Biochemist: What surface does the binder cover on this acylphosphatase from Methanococcales?

The target sequence: MATTYELKIHGIVQHVGFRDRIEDIGRGLGIDGVVYNYEDGTVRILANFDDEEIKEFFKKSIKFLEKKDNLIKIEEIEDRELKSHIEFPKGINRISADDLMELNKKLDEGVRYIKMIFGQMELMNEKLDRIIELLENKN

The starting minibinder: QSLKEEKKEAKQFIKDLPKVYEFLEKLKGKGLSFAEIMEELAEFIEEKGMNSKKVMAFVIDLLKSSQ

The two are predicted to dock like this:
């Protein structure tokens, strides 16, 4: 059973192509999750791991990036188990998580549009029912 | 039939989205981290019996399209 973890990666990890490398590693290891920059300068990952060995291998693969790219410095990788399992789409996907207001705005707009369409359909059904009733009463 | 089932699932998903919106609105201003918000959302989805794959994919897709 997969468990969801949060990883916090400290160092010189933002604006150096690091998240692209994380996406590639996740794709290669079959790990599902999200990766995002955090305002404290860290890179954060929420991801599912089947066991501790896979999680430690993932962390080791990330640490190895320092040897392949001199722009990347990794001072520490923290991890913690989340209390709830989060079901992610396939792969580690880069997201922008620092603006929750943007997500709610997009949801609100979509919901309002869908409600308007269903309301118009409901009104149209009521008018059709009334017309049928009137026609039947003439007989 | 597969098409009839897809239409039923789509209607249910459309009914579920306002509930997700209202839930996320209640979390605003509580000072929760993104991880904490995602945990709360996952628990809400399970509690309400929603399709976790569809809801989470929708939410994450919206975050990917944010500028």
């Amino acid at each position: 059973m997969a468990t969801t973890y949060e990883l916090k990666i400290h160092g010189i990890v933002q604006h150096v192509g690091f998240r692209d490398r994380i996406e590639d590693i996740g794709r290669g290891l079959g790990i599902d999750g999200v990766v995002y920059n955090y305002e404290d300068g860290t890179v954060r990952i929420l991801a599912n791991f089947d066991d501790e060995e896979i999680k430690e291998f993932f962390k080791k693969s990330i640490k190895f990036l320092e040897k392949k790219d001199n722009l990347i410095k990794i001072e520490e990788i923290e991890d913690r188990e989340l209390k709830s399992h989060i079901e992610f789409p396939k792969g580690i996907n880069r997201i922008s998580a620092d603006d929750l207001m943007e997500l709610n705005k997009k949801l609100d707009e979509g919901v309002r549009y869908i409600k308007m369409i269903f309301g118009q359909m409901e009104l149209m059904n009521e008018k059709l029912d009334r017309i049928i009733e009137l026609l039947e009463n003439k007989n | 039939q597969s098409l009839k089932e897809e239409k039923k699932e789509a209607k249910q998903f459309i009914k579920d989205l306002p509930k997700v919106y209202e839930f996320l609105e209640k979390l605003k201003g509580k000072g929760l981290s993104f991880a904490e918000i995602m945990e709360e959302l996952a628990e809400f989805i399970e509690e309400k019996g929603m399709n976790s794959k569809k809801v989470m994919a929708f939410v994450i897709d919206l975050l990917k399209s944010s500028q």

Structural biologist: Its three helices cover the target's strand residues Val34, Tyr36 and Leu46, the stretch from Leu82 to Ser96, and a helical face running to Phe118. Every structure and binding outcome here comes from computation, not experiment.

Biochemist: The first trial makes the edits K11E and E43K. Is this a worse binder?

Structural biologist: No, it is predicted to bind better, and both edits carry forward. Binder position 11 has no steady contact either way, and Lys43 loses Glu43's hydrogen bond to the target's Ser84. Binder Leu62 gains contact with target Gly110, but the contacts don't really explain the improvement.

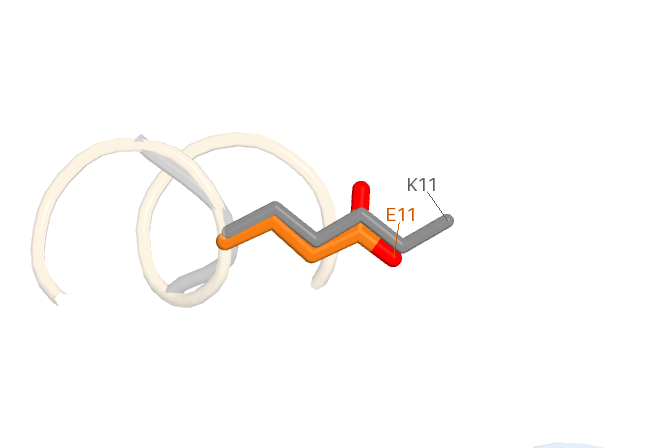
K11E, with no target residue near enough to draw; close-ups show old side chains in gray, new ones in orange and target residues in blue. These views use one predicted model apiece and draw its polar contacts as dashes; a bond that most other predictions lack is treated as absent in the text.

Biochemist: With Y21A and S52K, is it less sticky than the best design so far?

Structural biologist: No, it is modelled as about equally sticky, so neither is kept. Ala21 gives up the tyrosine's packing against target Leu107 and Asp108, while Lys52 touches target Glu87 without the serine's hydrogen bond.

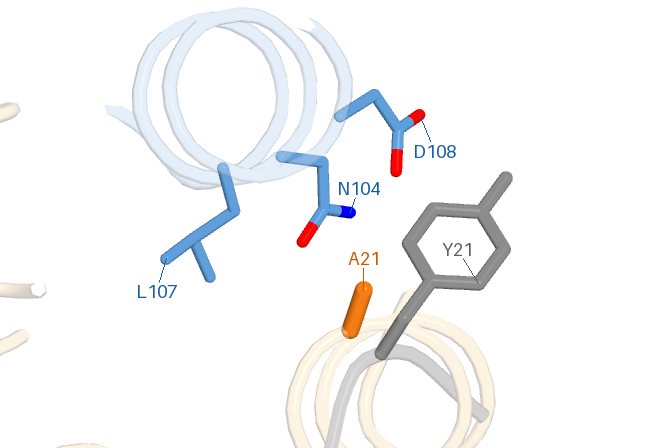
Y21A beside target Asn104, Leu107 and Asp108.

Biochemist: Is binding lost with L17W and K64F?

Structural biologist: Yes, predicted binding declines. The larger rings add contacts, Trp17 with target Val111 and Phe64 with target Ile95, but binder Met38 leaves target Leu46. The bulk may disturb packing elsewhere.

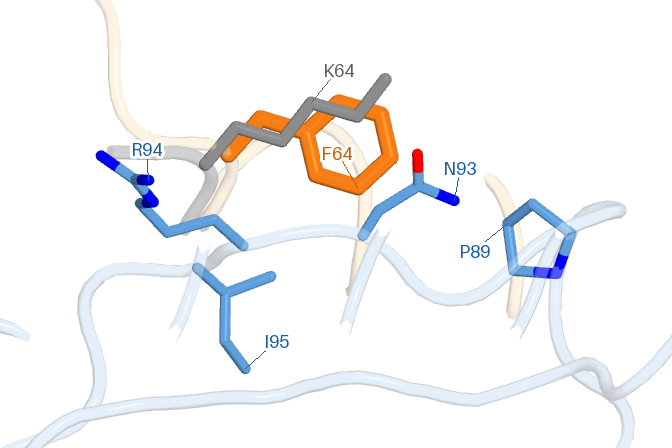
K64F near target Asn93 and Ile95.

Biochemist: Should L17V with L62N be avoided?

Structural biologist: Not necessarily; the pair is predicted to be neutral and isn't kept. Val17 trades target Ile114 for Val111. Polar Asn62 loses target Gly110 but still lies against Lys106 and Leu107.

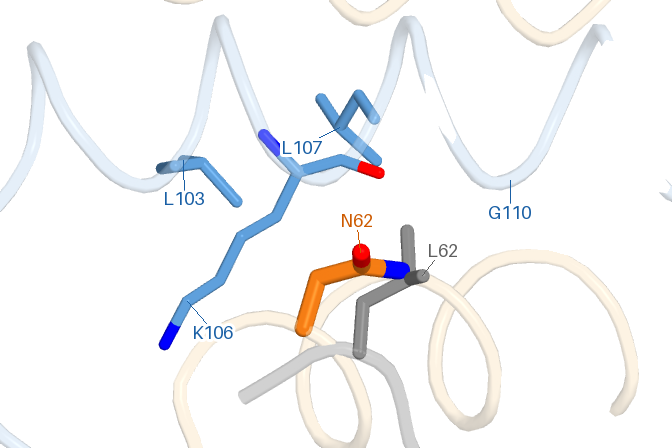
L62N with target Lys106, Leu107 and Gly110.

Biochemist: Should I expect L24F and M56K to boost binding?

Structural biologist: No, expect a steep decline, with no reliable placement of the binder. Its Leu24 lay against target Leu107, and its Met56 against Glu87. Crowding by the new ring is possible, but there are no trustworthy contacts to check.

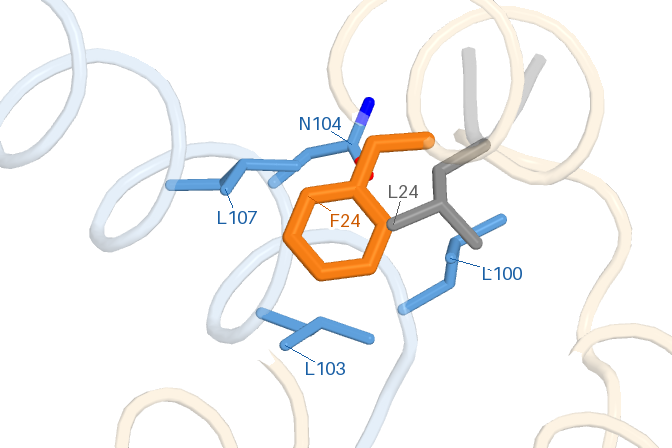
L24F, overlaid on the earlier pose, near target Asn104 and Leu107.

Biochemist: Do I37S and E39H make a worse binder than the best design so far?

Structural biologist: Yes, far worse in the prediction. Ser37 still touches target Leu100, though with less nonpolar surface. His39 bonds to target Ser84 but loses the glutamate's hydrogen bonds to the Lys83 and Ser84 backbone, where a carboxylate may fit better.

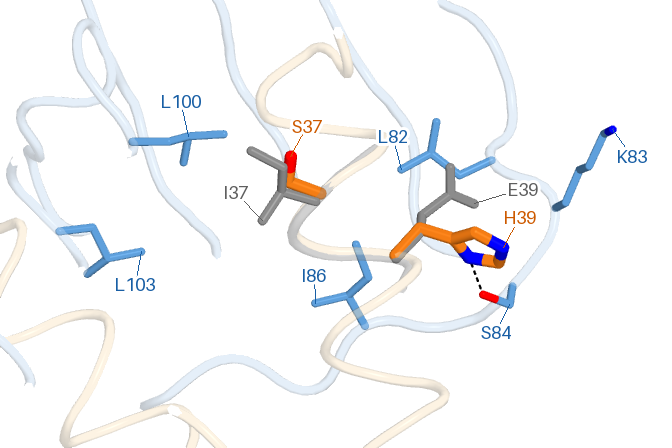
E39H and I37S with target Lys83, Ser84 and Leu100.

Biochemist: Does it become less sticky with K53M and M56V?

Structural biologist: No, computed stickiness is about the same. Both new side chains rest on target Glu87 and Phe88, and Val56 also reaches Ile86, but the broader contact earns no place in the design.

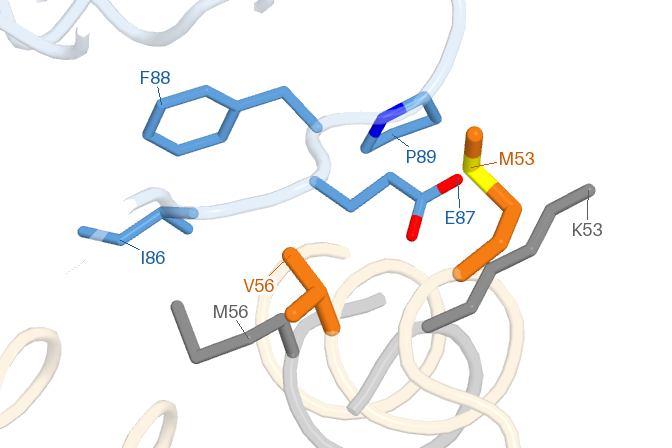
M56V and K53M along target Ile86, Glu87 and Phe88.

Biochemist: Is binding lost with K7E and K53Y?

Structural biologist: No, predicted binding is preserved, though not improved. Reversing the charge at binder position 7 removes a salt bridge to target Asp129. Tyr53 settles against target Glu87 and Pro89, where the lysine only grazed Glu87, so the effects may cancel.

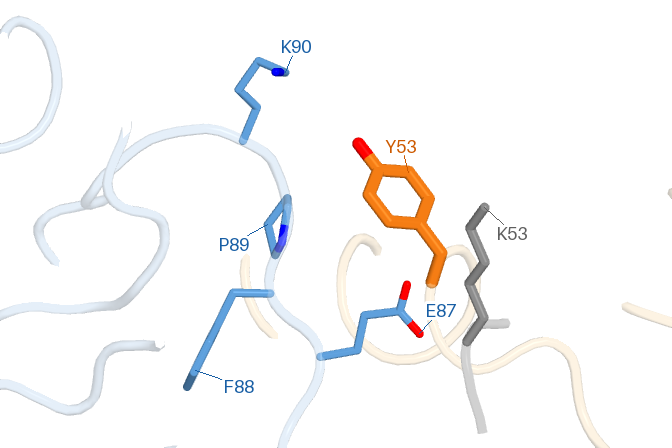
K53Y beside target Glu87 and Pro89.

Biochemist: Should Y21A with F34H be avoided?

Structural biologist: No, the pair boosts predicted binding and gives the new best design so far. Ala21 keeps target Leu107 but loses Asp108. His34 retains target Tyr36 and Ala97, swaps Leu46 and Ile95 for Tyr38, Leu100 and Met101, and hydrogen-bonds to the Ala97 backbone, which a phenyl ring cannot do. That suggests a role for histidine, though no trial isolates it.

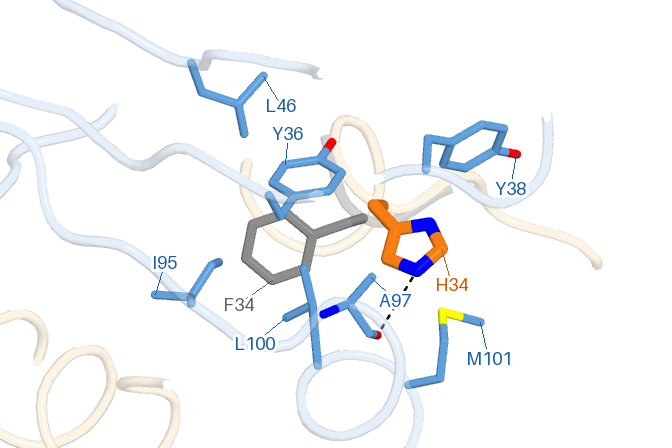
F34H among target Tyr36, Tyr38, Ala97, Leu100 and Met101.

Biochemist: Should I expect a boost from A42F and K64W?

Structural biologist: No, expect a large drop, and the model cannot settle on a pose. Binder Ala42 sat against target Ile86, and Lys64 against Asn93. Either ring might be too large.

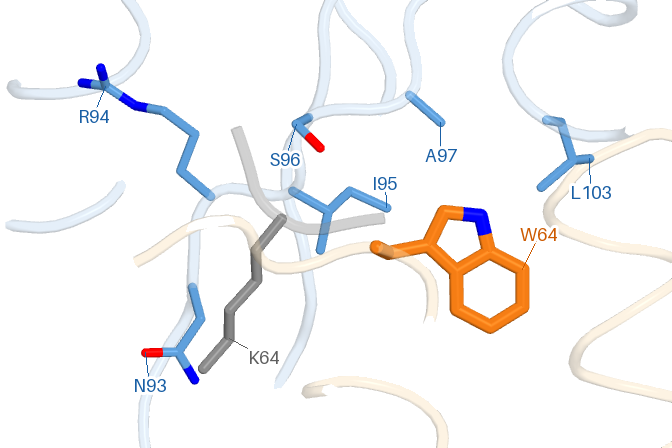
K64W near target Asn93, Arg94 and Ile95.

Biochemist: Is it a worse binder after H34Y and L41A?

Structural biologist: Yes, it is predicted to bind much worse. Tyr34 bonds to the backbone of target Ser96 instead of Ala97 and loses Tyr38, Leu100 and Met101. Binder Leu41 only brushed target Leu103, but shortening it might loosen the binder's own core.

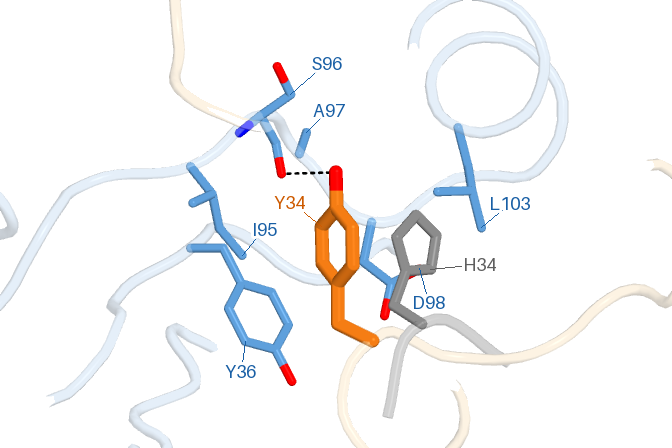
H34Y near target Tyr36, Ser96 and Ala97, with the old binder overlaid on the new pose.

Biochemist: Do K54M and S65L make it less sticky?

Structural biologist: No, it is modelled as about equally sticky, so the best design so far stands. Binder position 54 makes no lasting contact either way. Leu65 keeps the serine's contacts, including a backbone-to-backbone hydrogen bond with target Arg94 that needs no particular side chain.

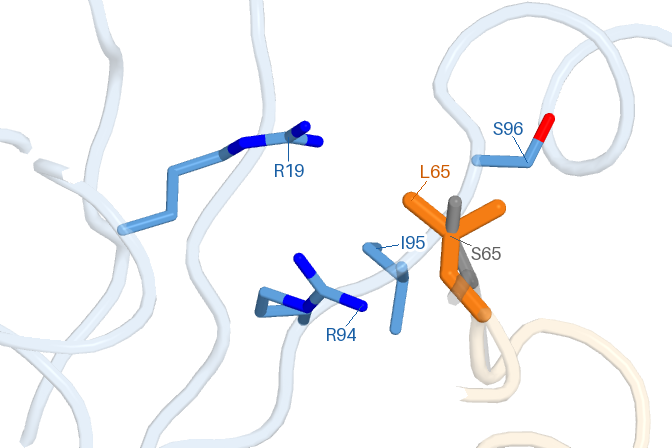
S65L alongside target Arg94, Ile95 and Ser96.

Biochemist: Is binding lost with L17A and L32Q?

Structural biologist: Yes, predicted binding falls sharply, and the binder shifts. Ala17 loses the leucine's hold on target Val111, and binder Ala10 and Glu11 leave target Phe118. Position 32 barely meets the target before or after. Removing two leucines may weaken the binder's own packing too.

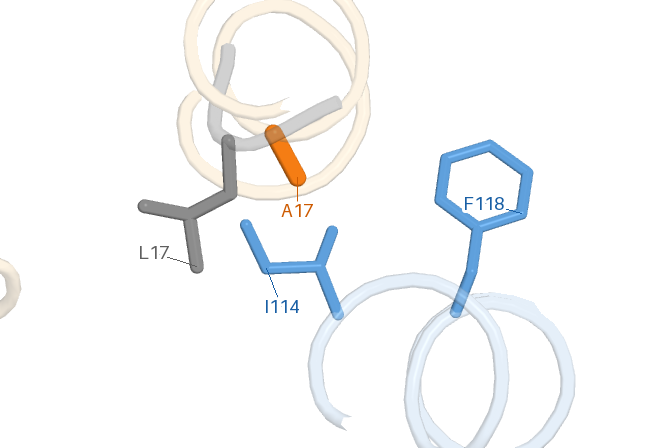
L17A near target Ile114 and Phe118, with the old binder overlaid on the new pose.

Biochemist: Should E11V with F58Q be avoided?

Structural biologist: Yes, predicted binding drops a long way. Val11 escapes the like charge of target Glu122 but loses Phe118. Gln58 keeps none of the phenylalanine's packing on target Leu107, Gly110 and Ile114, a nonpolar patch that probably suits an amide poorly.

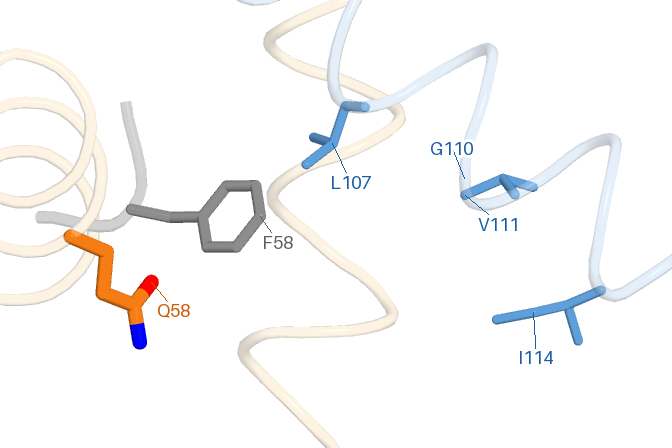
F58Q opposite target Leu107, Gly110 and Ile114.

Biochemist: Should I expect E39D and L63E to boost binding?

Structural biologist: No, expect a decline. The shorter Asp39 keeps the backbone hydrogen bonds but loses target Leu82 and Ile86. Glu63 adds hydrogen bonds, yet loses target Leu100 and brings a negative charge near Asp98, which may outweigh them.

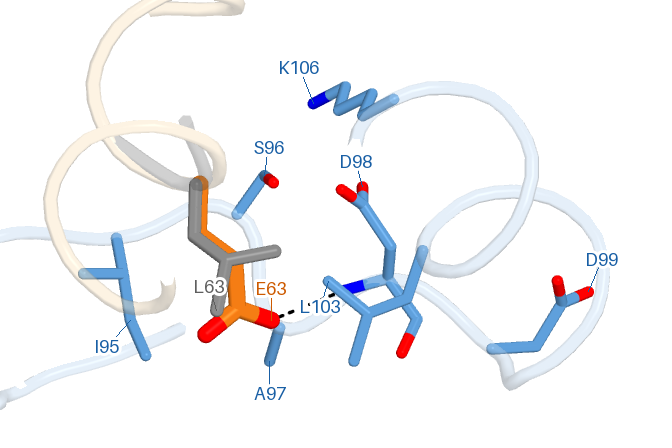
L63E among target Ile95, Asp98 and Leu103.

Biochemist: Is it a worse binder after H34F and I60D?

Structural biologist: Yes, far worse as modelled, with no dependable pose. Restoring Phe34 removes the group that bonded to target Ala97, and Asp60 puts a charge where isoleucine met target Val34 and Pro89. Earlier designs accommodated Phe34, so I suspect the aspartate, without proof.

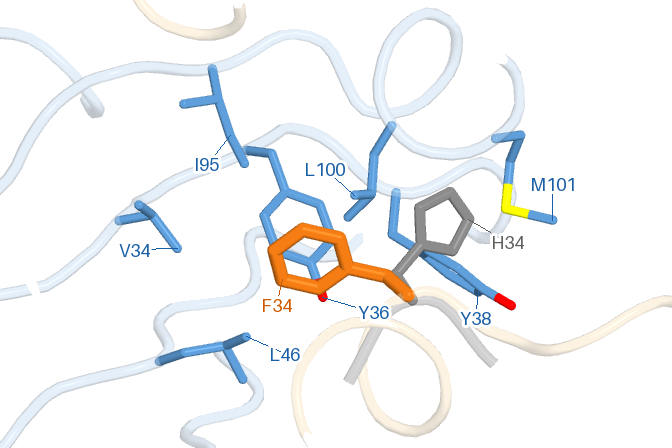
H34F, overlaid on the earlier pose, near target Tyr36, Tyr38 and Met101.

Biochemist: With P18L and L63F, does it become less sticky?

Structural biologist: Yes, it is predicted to be much less sticky, and the pose moves. Binder position 18 goes from target Val111 to Phe118. Phe63 loses target Asp99 and Leu100 and reaches Lys106 and Leu107, so shape may matter as much as hydrophobicity.

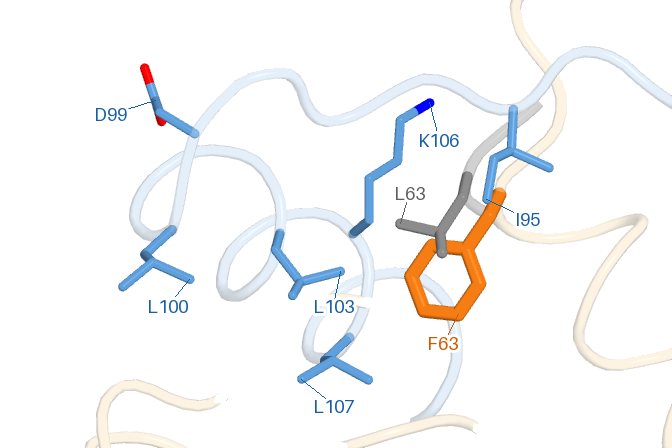
L63F with target Ile95, Leu103, Lys106 and Leu107.

Biochemist: Is binding lost with A10F and L41F?

Structural biologist: Yes, computed binding declines steeply as the binder repositions. Phe10 leaves target Phe118 for Met121 through Leu128, binder Ile14 loses target Ile114, and Phe41 finds no steady partner. The rings may be too bulky for the original fit.

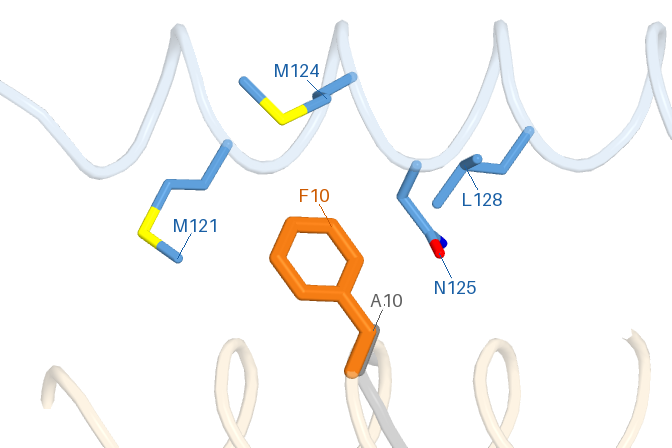
A10F against target Met121, Met124, Asn125 and Leu128, with the old binder overlaid on the new pose.

Biochemist: Should L17F with H34M be avoided?

Structural biologist: Yes, predicted binding drops greatly. Phe17 meets target Leu107 instead of Val111. Met34 keeps target Tyr36 but loses Tyr38, Leu100, Met101 and the bond to Ala97, for which its side chain has no donor.

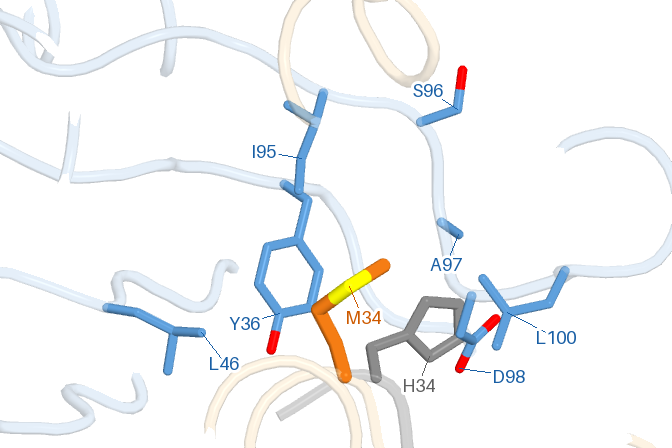
H34M near target Tyr36, Ile95 and Ala97.

Biochemist: Which design is best overall?

Structural biologist: The one carrying K11E, Y21A, F34H and E43K. It is predicted to bind far better than the start, with a confidently modelled interface.

Its sequence: QSLKEEKKEAEQFIKDLPKVAEFLEKLKGKGLSHAEIMEELAKFIEEKGMNSKKVMAFVIDLLKSSQ

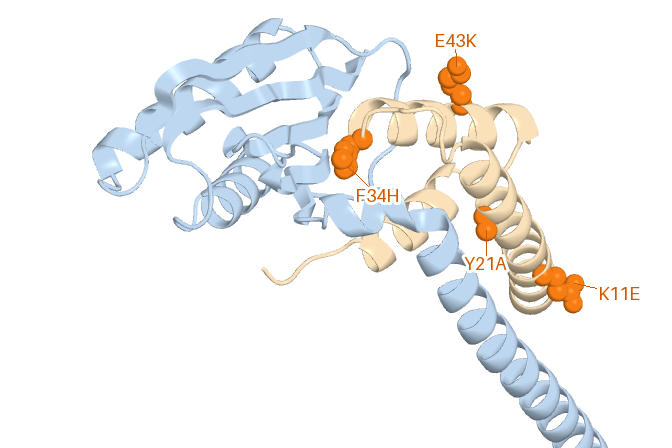
The final complex, with the target pale blue, the binder pale orange and the changed side chains as orange spheres.

Biochemist: What does this target want from a binder?

Structural biologist: The edits came in pairs, so single-position preferences are inferences. The predictions favor nonpolar packing along the target's helical face from Leu103 to Phe118, supplied by binder Ile14, Leu24, Phe58 and Leu63, with a small residue at 10 and a medium aliphatic one at 17. They favor histidine at binder position 34, bonding to target Ala97, and glutamate at 39, bonding to the target's Lys83 and Ser84 backbone. Binder Met38 and Ala42 cover target Ile86, and Ile60 covers Val34 and Pro89.

Binder positions 52 to 54, 62 and 65 look tolerant. The predictions disfavor pairs that put large rings at 10, 17, 24, 41, 42, 63 or 64, polar residues at 37 or 58, or acids at 60 or 63, and those that replace His34.